User: The target is an L,D-TPase catalytic domain-containing protein from unclassified Candidatus Aminicenantes.

Its sequence is: MADSKKRGGTALIVSKLERRLAVYKNGNLFRTYDIGLGFNGLADKRYAGDNATPEGRYAIVRKIPSSLYHKALLINYPNDEDRRWFARERAKGNIPRSVGIGGDIEIHGGGQDSLTRGCVSLDNDKMDELYALVTVGTPVTIIGTMELENYVLKTIKDD

The starting nanobody is: DVQLQESGGGSVQAGGSLTLSCTASGLISSDYRMGWYRQAPGKERELIATITSYGIPRYKDSVQGRFIITRDNTGDNTKSTVTLQMNRLKPEDTAVYYCNTLNYRTGEETWGQGTRVTVSS

The two are predicted to dock like this:
Amino acid sequence: MADSKKRGGTALIVSKLERRLAVYKNGNLFRTYDIGLGFNGLADKRYAGDNATPEGRYAIVRKIPSSLYHKALLINYPNDEDRRWFARERAKGNIPRSVGIGGDIEIHGGGQDSLTRGCVSLDNDKMDELYALVTVGTPVTIIGTMELENYVLKTIKDD
Amino acid sequence: DVQLQESGGGSVQAGGSLTLSCTASGLISSDYRMGWYRQAPGKERELIATITSYGIPRYKDSVQGRFIITRDNTGDNTKSTVTLQMNRLKPEDTAVYYCNTLNYRTGEETWGQGTRVTVSS
């Protein structure tokens, strides 16, 4: 929400708790979609193969018009915060040496009720709509256990 | 820059097999997904198989169960080779096949020159 106000553009908020993706334009709620998440429920993604959907502030870095799952939007997981966390935990010995941080997290079609390995999935017709609404650079915030409305209110208050 | 070297195409009768290979260099292997697209005559290019930097394969429904993608990262995280084993080939698999890399961090893509596969009935 705040990001869409700042640039007069579009921003996405993914609520893992509510299994919804919200599109904001110019700071106003424009659309919501039902979504599928990683198989590992509400856990934040920490490494490759954990089947979790990551939490944090991301951006779309690529639009893929012909994906295995209809259309796809690649986000920049892992971001710098993810990489710093992973490096610290590995230095502490908390992450097995055989495990990498992961990547290839997308928002894609294929069905809103699908379980994924960490991607966010929508029904194909909803993915067509979303794909047309966003550009490379569109902010994507993924929140874990906080409800979407409470997150938006908190963001406004903290500004 | 990422450099791609493709090999392995050719002609085969329906029911046959072919293996395509693609070696990517000039990259940080852990940052890249690799995959194969194909373009049949008069058709749009379509993604048919991907494999993550950590070896997780995914397939388009039309090739699931017939094609096997594998990946080997070497050169101390600087080189990746992907292989597409294509089994039980059908005339509709006739296409130019393109190796592709996709950077997870930046969204940058690199494409191979294309490898022709012809499946005769």

What is the site like?

Advisor: It spans strands, loops and a helical stretch. The target offers acidic Asp104 and Glu106, basic Arg62, Arg83 and Arg117, nonpolar Leu68 and Leu74, and a glycine-rich loop around Gly102. Numbering runs sequentially along each chain, without an antibody scheme. Every structure and outcome here is predicted rather than measured. Each mutant is compared with the template, meaning the best design so far.

User: What does R58Y/Y104W/G107W do to the starting design?

Advisor: It gives a large predicted loss. In the template, binder Arg58 lies near target Arg117, binder Tyr104 rests on target Gly103 and Asp104, and binder Gly107 skims a strand. Two tryptophans may be too bulky for CDR3, but the mutant has no reliable placement to show it.

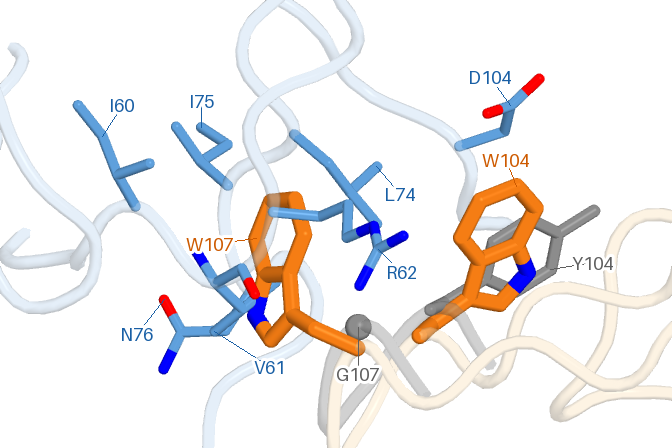
Y104W and G107W overlaid on the template's pose near target Arg62, Leu74 and Asp104, with old side chains gray, new ones orange and target residues blue. Each close-up shows one of several predicted models, with close polar atoms joined by dashes; the text goes by what most predictions agree on, which may be fewer bonds.

User: What about Y54D/I56L?

Advisor: That is a predicted gain, and it becomes the template. In CDR2, Asp54 keeps the tyrosine's contact with target Ala48 but gives up Gly100 and Gly102, while binder Leu56 meets target Arg117 as the isoleucine does. Binder Arg58 also stops crowding that arginine. Reduced repulsion may help, though neither substitution can be credited alone.

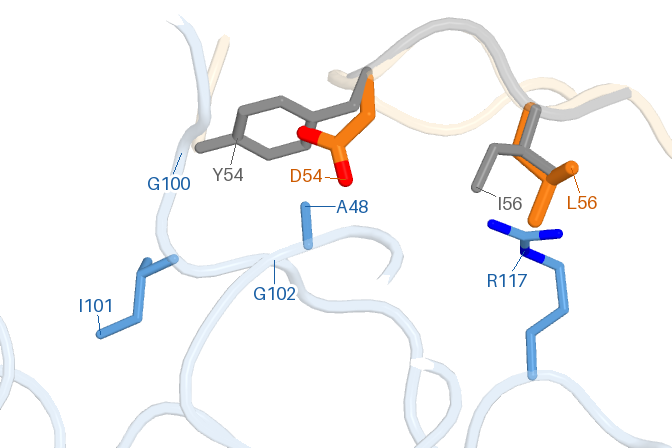
Y54D and I56L beside target Ala48, Gly100, Gly102 and Arg117.

User: How does R58Q/T106D fare?

Advisor: It brings a predicted gain, and both substitutions carry forward. Binder Arg58, by now lying against target Tyr69 and salt-bridged to Asp104, gives way to a glutamine that drops the bridge but still touches Tyr69 and hydrogen-bonds to it. A neutral polar group may suit a spot so near target Arg117. Binder residue 106 only grazes target Val61 either way.

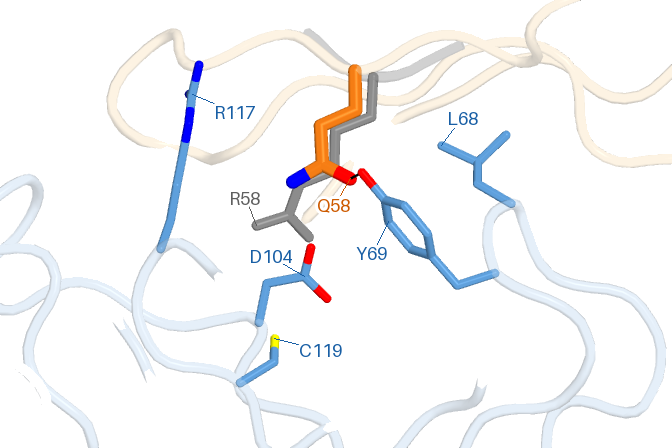
R58Q among target Tyr69, Asp104 and Arg117.

User: And D54H/R105D/E109Q?

Advisor: A large loss is predicted, so the template stays. Its Asp54 touches target Ala48, its Arg105 leans on target Arg83 despite their like charges, and its Glu109 forms a salt bridge with target Arg62. Aspartate looks a natural partner for Arg83, but glutamine cannot keep the Arg62 bridge. The mutant cannot be placed with confidence, leaving the cause open.

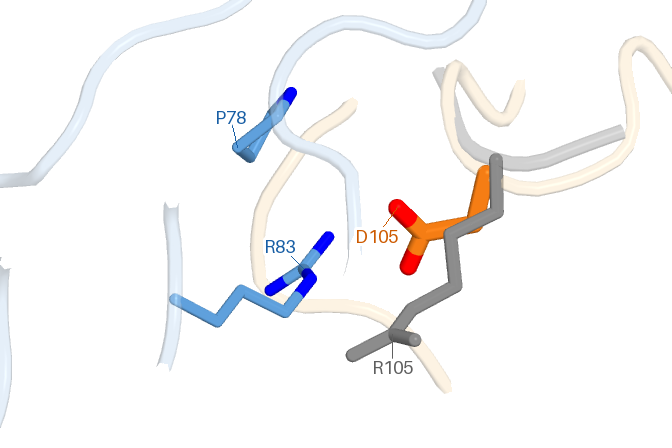
R105D overlaid on the template's pose near target Pro78 and Arg83.

User: What happens with D54N/Y59P/G107E?

Advisor: The prediction is a large loss, with no dependable pose. Binder residue 54 loses its charge beside target Ala48, and proline replaces binder Tyr59, which brushes target Leu68. The template's Gly107 hydrogen-bonds through the backbone to target Arg62. Adding proline or removing glycine could strain the binder's backbone.

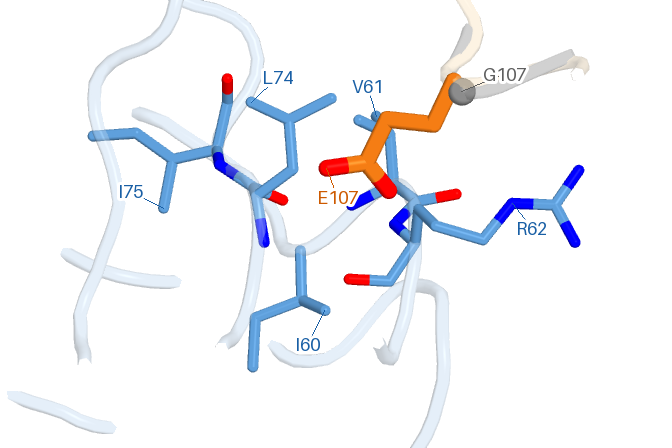
G107E overlaid on the template's pose near target Val61, Arg62 and Leu74.

User: What does L56I/Y104S do?

Advisor: It produces a large predicted loss. Binder Ile56 sits more firmly on target Arg117 than Leu56 now does, but binder Ser104 makes only glancing contacts where the tyrosine covers target Gly103 and Asp104. The missing ring is the likelier cause, since glycine leaves backbone exposed for a flat side chain to lie on.

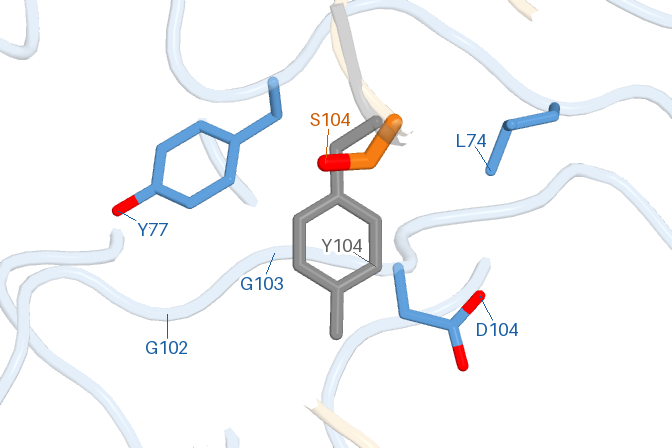
Y104S beside target Leu74, Gly103 and Asp104.

User: How about D54L/D106L?

Advisor: This pair shows a large predicted loss. Binder residue 54 shifts from target Ala48 to Gly100, binder residue 106 still hardly reaches target Val61, and binder Arg105 stops resting on target Arg83. Removing two negative charges near an arginine-bearing surface may matter, but neither aspartate has a salt bridge, so the contacts explain little.

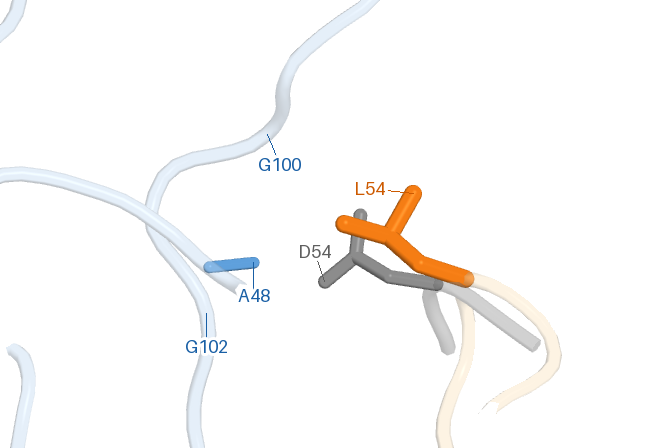
D54L beside target Ala48, Gly100 and Gly102.

User: And R33F/T50V?

Advisor: The result is a large predicted loss, without a trustworthy pose. The template's Arg33, in CDR1, forms salt bridges with target Asp104 and Glu106, while its Thr50 just reaches target Leu68. Neither nonpolar replacement can pair with those acids, which may contribute.

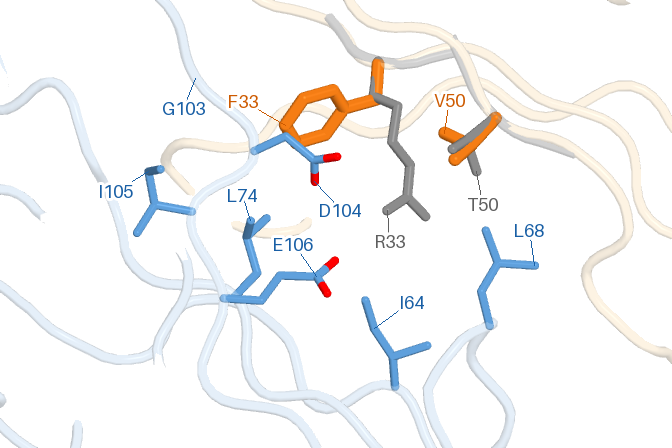
R33F and T50V overlaid on the template's pose near target Leu68, Asp104 and Glu106.

User: What comes of R33H/L56W/G107Y?

Advisor: A large predicted loss comes of it, and the placement is uncertain. Histidine is shorter than binder Arg33 and mostly neutral, so it is unlikely to keep the bridges to target Asp104 and Glu106. Large rings also replace binder Leu56, near target Arg117, and binder Gly107, at target Arg62. Any of these could be responsible.

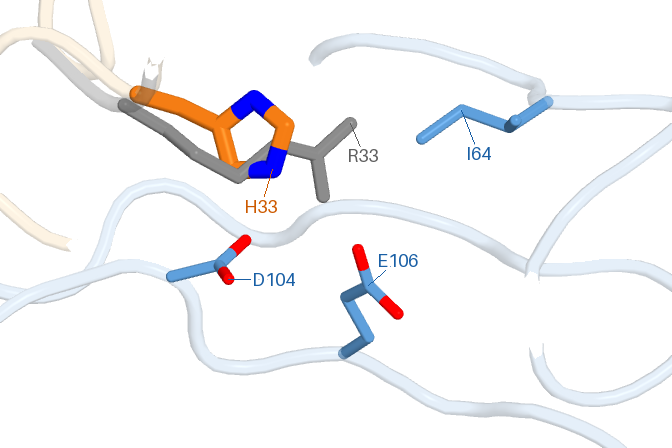
R33H overlaid on the template's pose near target Ile64, Asp104 and Glu106.

User: How does R33K/D54L/Y59F compare?

Advisor: It registers a large predicted loss and finds no convincing pose. Lysine preserves the charge facing target Asp104 and Glu106, and phenylalanine preserves the ring near target Leu68. D54L, beside target Ala48, now appears in two losing mutants, which makes it a suspect without isolating it.

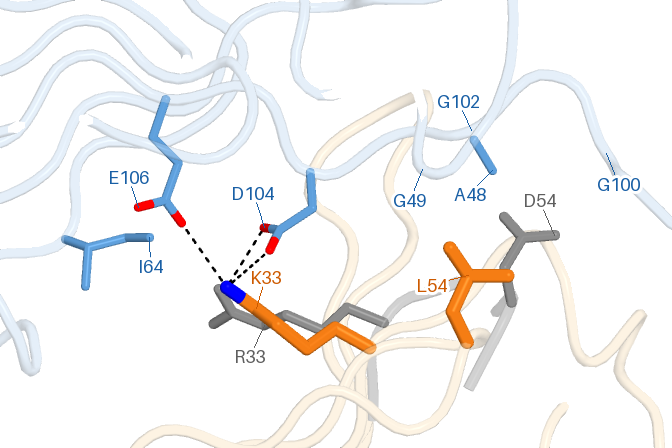
R33K and D54L with target Ala48, Gly100, Asp104 and Glu106.

User: What about R33K/Y59V/N103H?

Advisor: Here too the predicted loss is large. Binder Lys33 retains the salt bridges to target Asp104 and Glu106. The binder's Val59 and His103 graze target Leu68 and Leu74 respectively, like the residues they replace, and binder Lys60 gains contact with Leu68. These contacts do not account for the result.

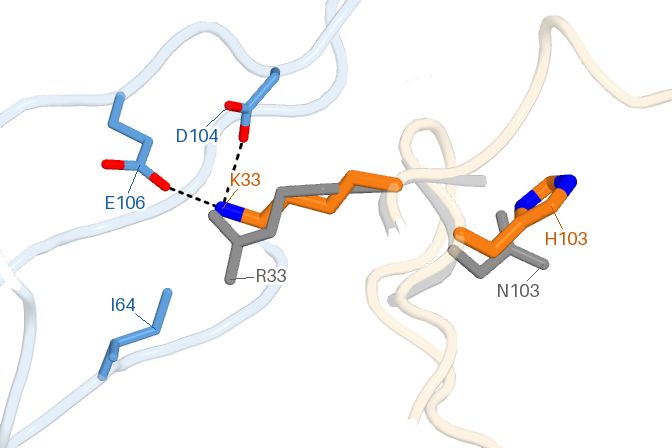
R33K and N103H with target Ile64, Asp104 and Glu106.

User: What does P57F/L102N do?

Advisor: It leads to a large predicted loss. Leu102 in CDR3 lies against target Arg62 and Leu74, whereas asparagine scarcely reaches either. A polar amide is probably a poor match for a leucine and the hydrocarbon stem of an arginine. Binder residue 57 stays in faint contact with target Arg117, though losing proline could also loosen CDR2.

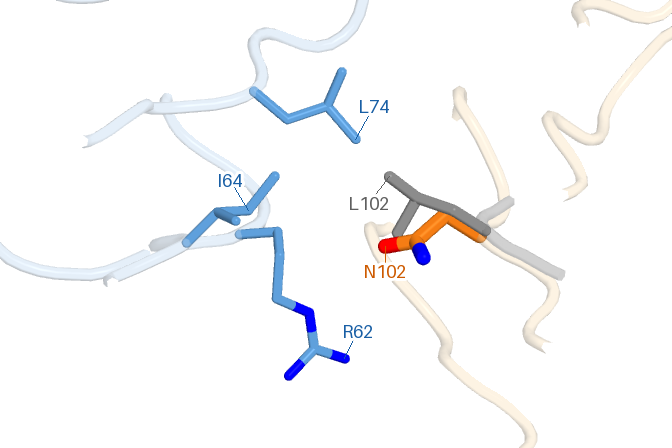
L102N beside target Arg62, Ile64 and Leu74.

User: And R33Q/L102Y/Y104V?

Advisor: The mutant takes a large predicted loss and cannot be reliably positioned. It removes the charge facing target Asp104 and Glu106, enlarges the side chain against target Arg62 and Leu74, and takes the ring off target Gly103. Those effects cannot be separated.

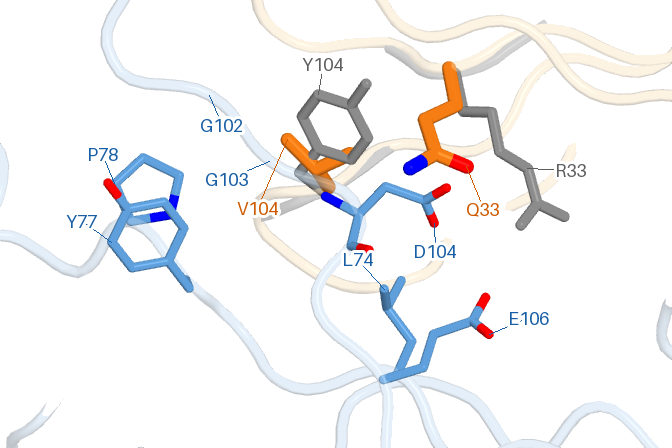
Y104V and R33Q overlaid on the template's pose near target Gly103, Asp104 and Glu106.

User: How does D54G/E109Q turn out?

Advisor: It ends in a large predicted loss. Binder Gly54 loses target Ala48 and has no consistent partner. Binder Gln109 still lies along target Arg62, but without the salt bridge. Since glutamine is close to glutamate in shape, charge may be what counts there, although a more flexible CDR2 could share the blame.

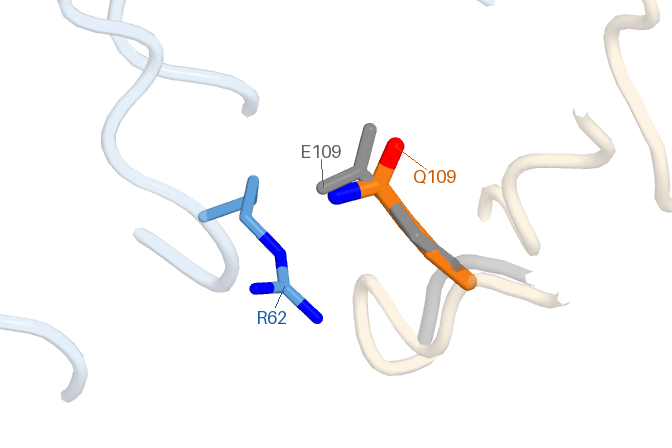
E109Q beside target Arg62.

User: What about I28T/T50K/Y104F?

Advisor: A predicted gain makes this the new template. Where binder Thr50 only brushes target Leu68, Lys50 lies against it and forms salt bridges with target Asp104 and Glu106. Binder Phe104 keeps target Gly103 and Asp104 and adds Leu74, Pro78 and Gly102, perhaps because a ring without a hydroxyl settles better on nonpolar surface. Either could drive the gain, while binder residue 28 has no stable contact before or after. Elsewhere, binder Leu56 picks up target Ala48, and binder Gln58 loses its packing against target Tyr69.

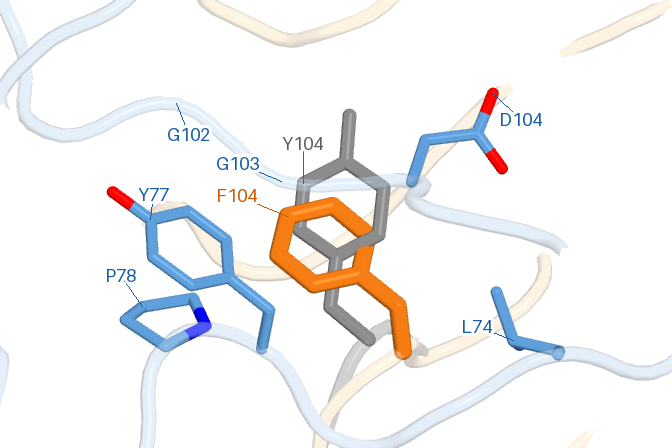
Y104F among target Leu74, Pro78, Gly102, Gly103 and Asp104.

User: What happens with P57G/Y59M?

Advisor: The prediction is essentially unchanged, so the template stays. Binder Gly57 keeps the backbone hydrogen bond that Pro57 now makes to target Arg117, and binder Met59 skims target Leu68 just as tyrosine does. Neither original side chain seems essential here.

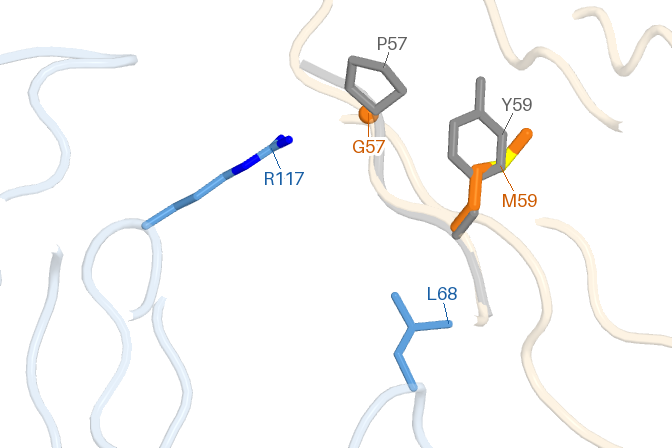
P57G and Y59M near target Leu68 and Arg117.

User: And F104L/G107E?

Advisor: That means a large predicted loss. Binder Leu104 holds only target Asp104 out of the patch that phenylalanine covers. Binder Glu107 keeps the backbone bond to target Arg62 and adds Val61, and binder Lys60 gains a hydrogen bond to the backbone of target Ser67. However, the binder's Arg33, Leu56 and Pro57 lose their respective links to target Glu106, Ala48 and Arg117, suggesting that the whole interface shifts.

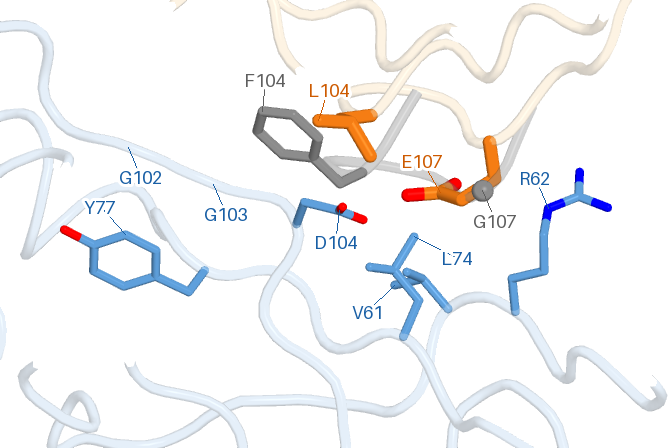
F104L and G107E with target Val61, Arg62, Leu74 and Asp104.

User: How does R33I/R105M fare?

Advisor: It comes out about level in the prediction and is not carried forward. Binder Ile33 gives up the salt bridges but touches target Leu74 and Asp104, and binder Lys50 may be enough to satisfy the acids. Binder Met105 trades a bridge to target Asp80 and a like-charge contact with Arg83 for packing against Asn76 and Pro78. Binder Phe104 swaps target Pro78 for Tyr77, and binder Gly107 loses its bond to target Arg62. These exchanges may cancel.

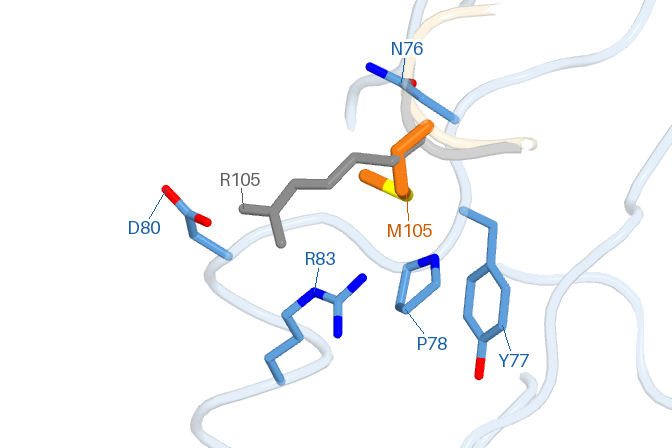
R105M among target Asn76, Pro78, Asp80 and Arg83.

User: Which design is best overall?

Advisor: The one carrying I28T/T50K/Y54D/I56L/R58Q/Y104F/T106D, a large predicted gain over the start with a confidently modelled interface.

Its sequence is: DVQLQESGGGSVQAGGSLTLSCTASGLTSSDYRMGWYRQAPGKERELIAKITSDGLPQYKDSVQGRFIITRDNTGDNTKSTVTLQMNRLKPEDTAVYYCNTLNFRDGEETWGQGTRVTVSS

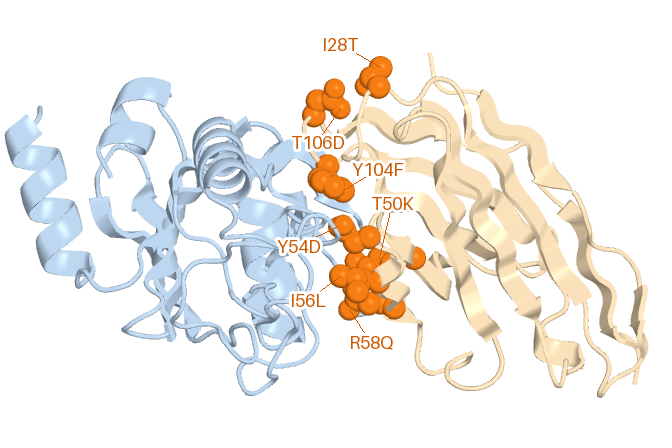
The whole final complex, with the target pale blue, the binder pale orange and side chains that differ from the start as orange spheres.

User: What does this target want from a binder?

Advisor: The predictions favor positive charge facing target Asp104 and Glu106, supplied by binder Arg33 and Lys50, and acids facing target Arg62 and Arg83, supplied by binder Glu109 and Asp31. They favor phenylalanine at binder position 104, over the glycine-rich loop, with binder Leu102 on target Leu74 and framework Leu47 on target Leu68. In CDR2 they prefer Asp54 and Leu56 by target Ala48, and neutral Gln58 by target Arg117.

Because the substitutions come in groups, the cautions are inferences. On the binder, the predictions argue against removing the ring at 104, making 102 polar, neutralizing Glu109, or replacing Asp54 or Gly107. They tolerate replacing Arg33 only in a mutant that also has Lys50 and Met105, so they favor keeping at least one positive side chain on the target's acidic pair.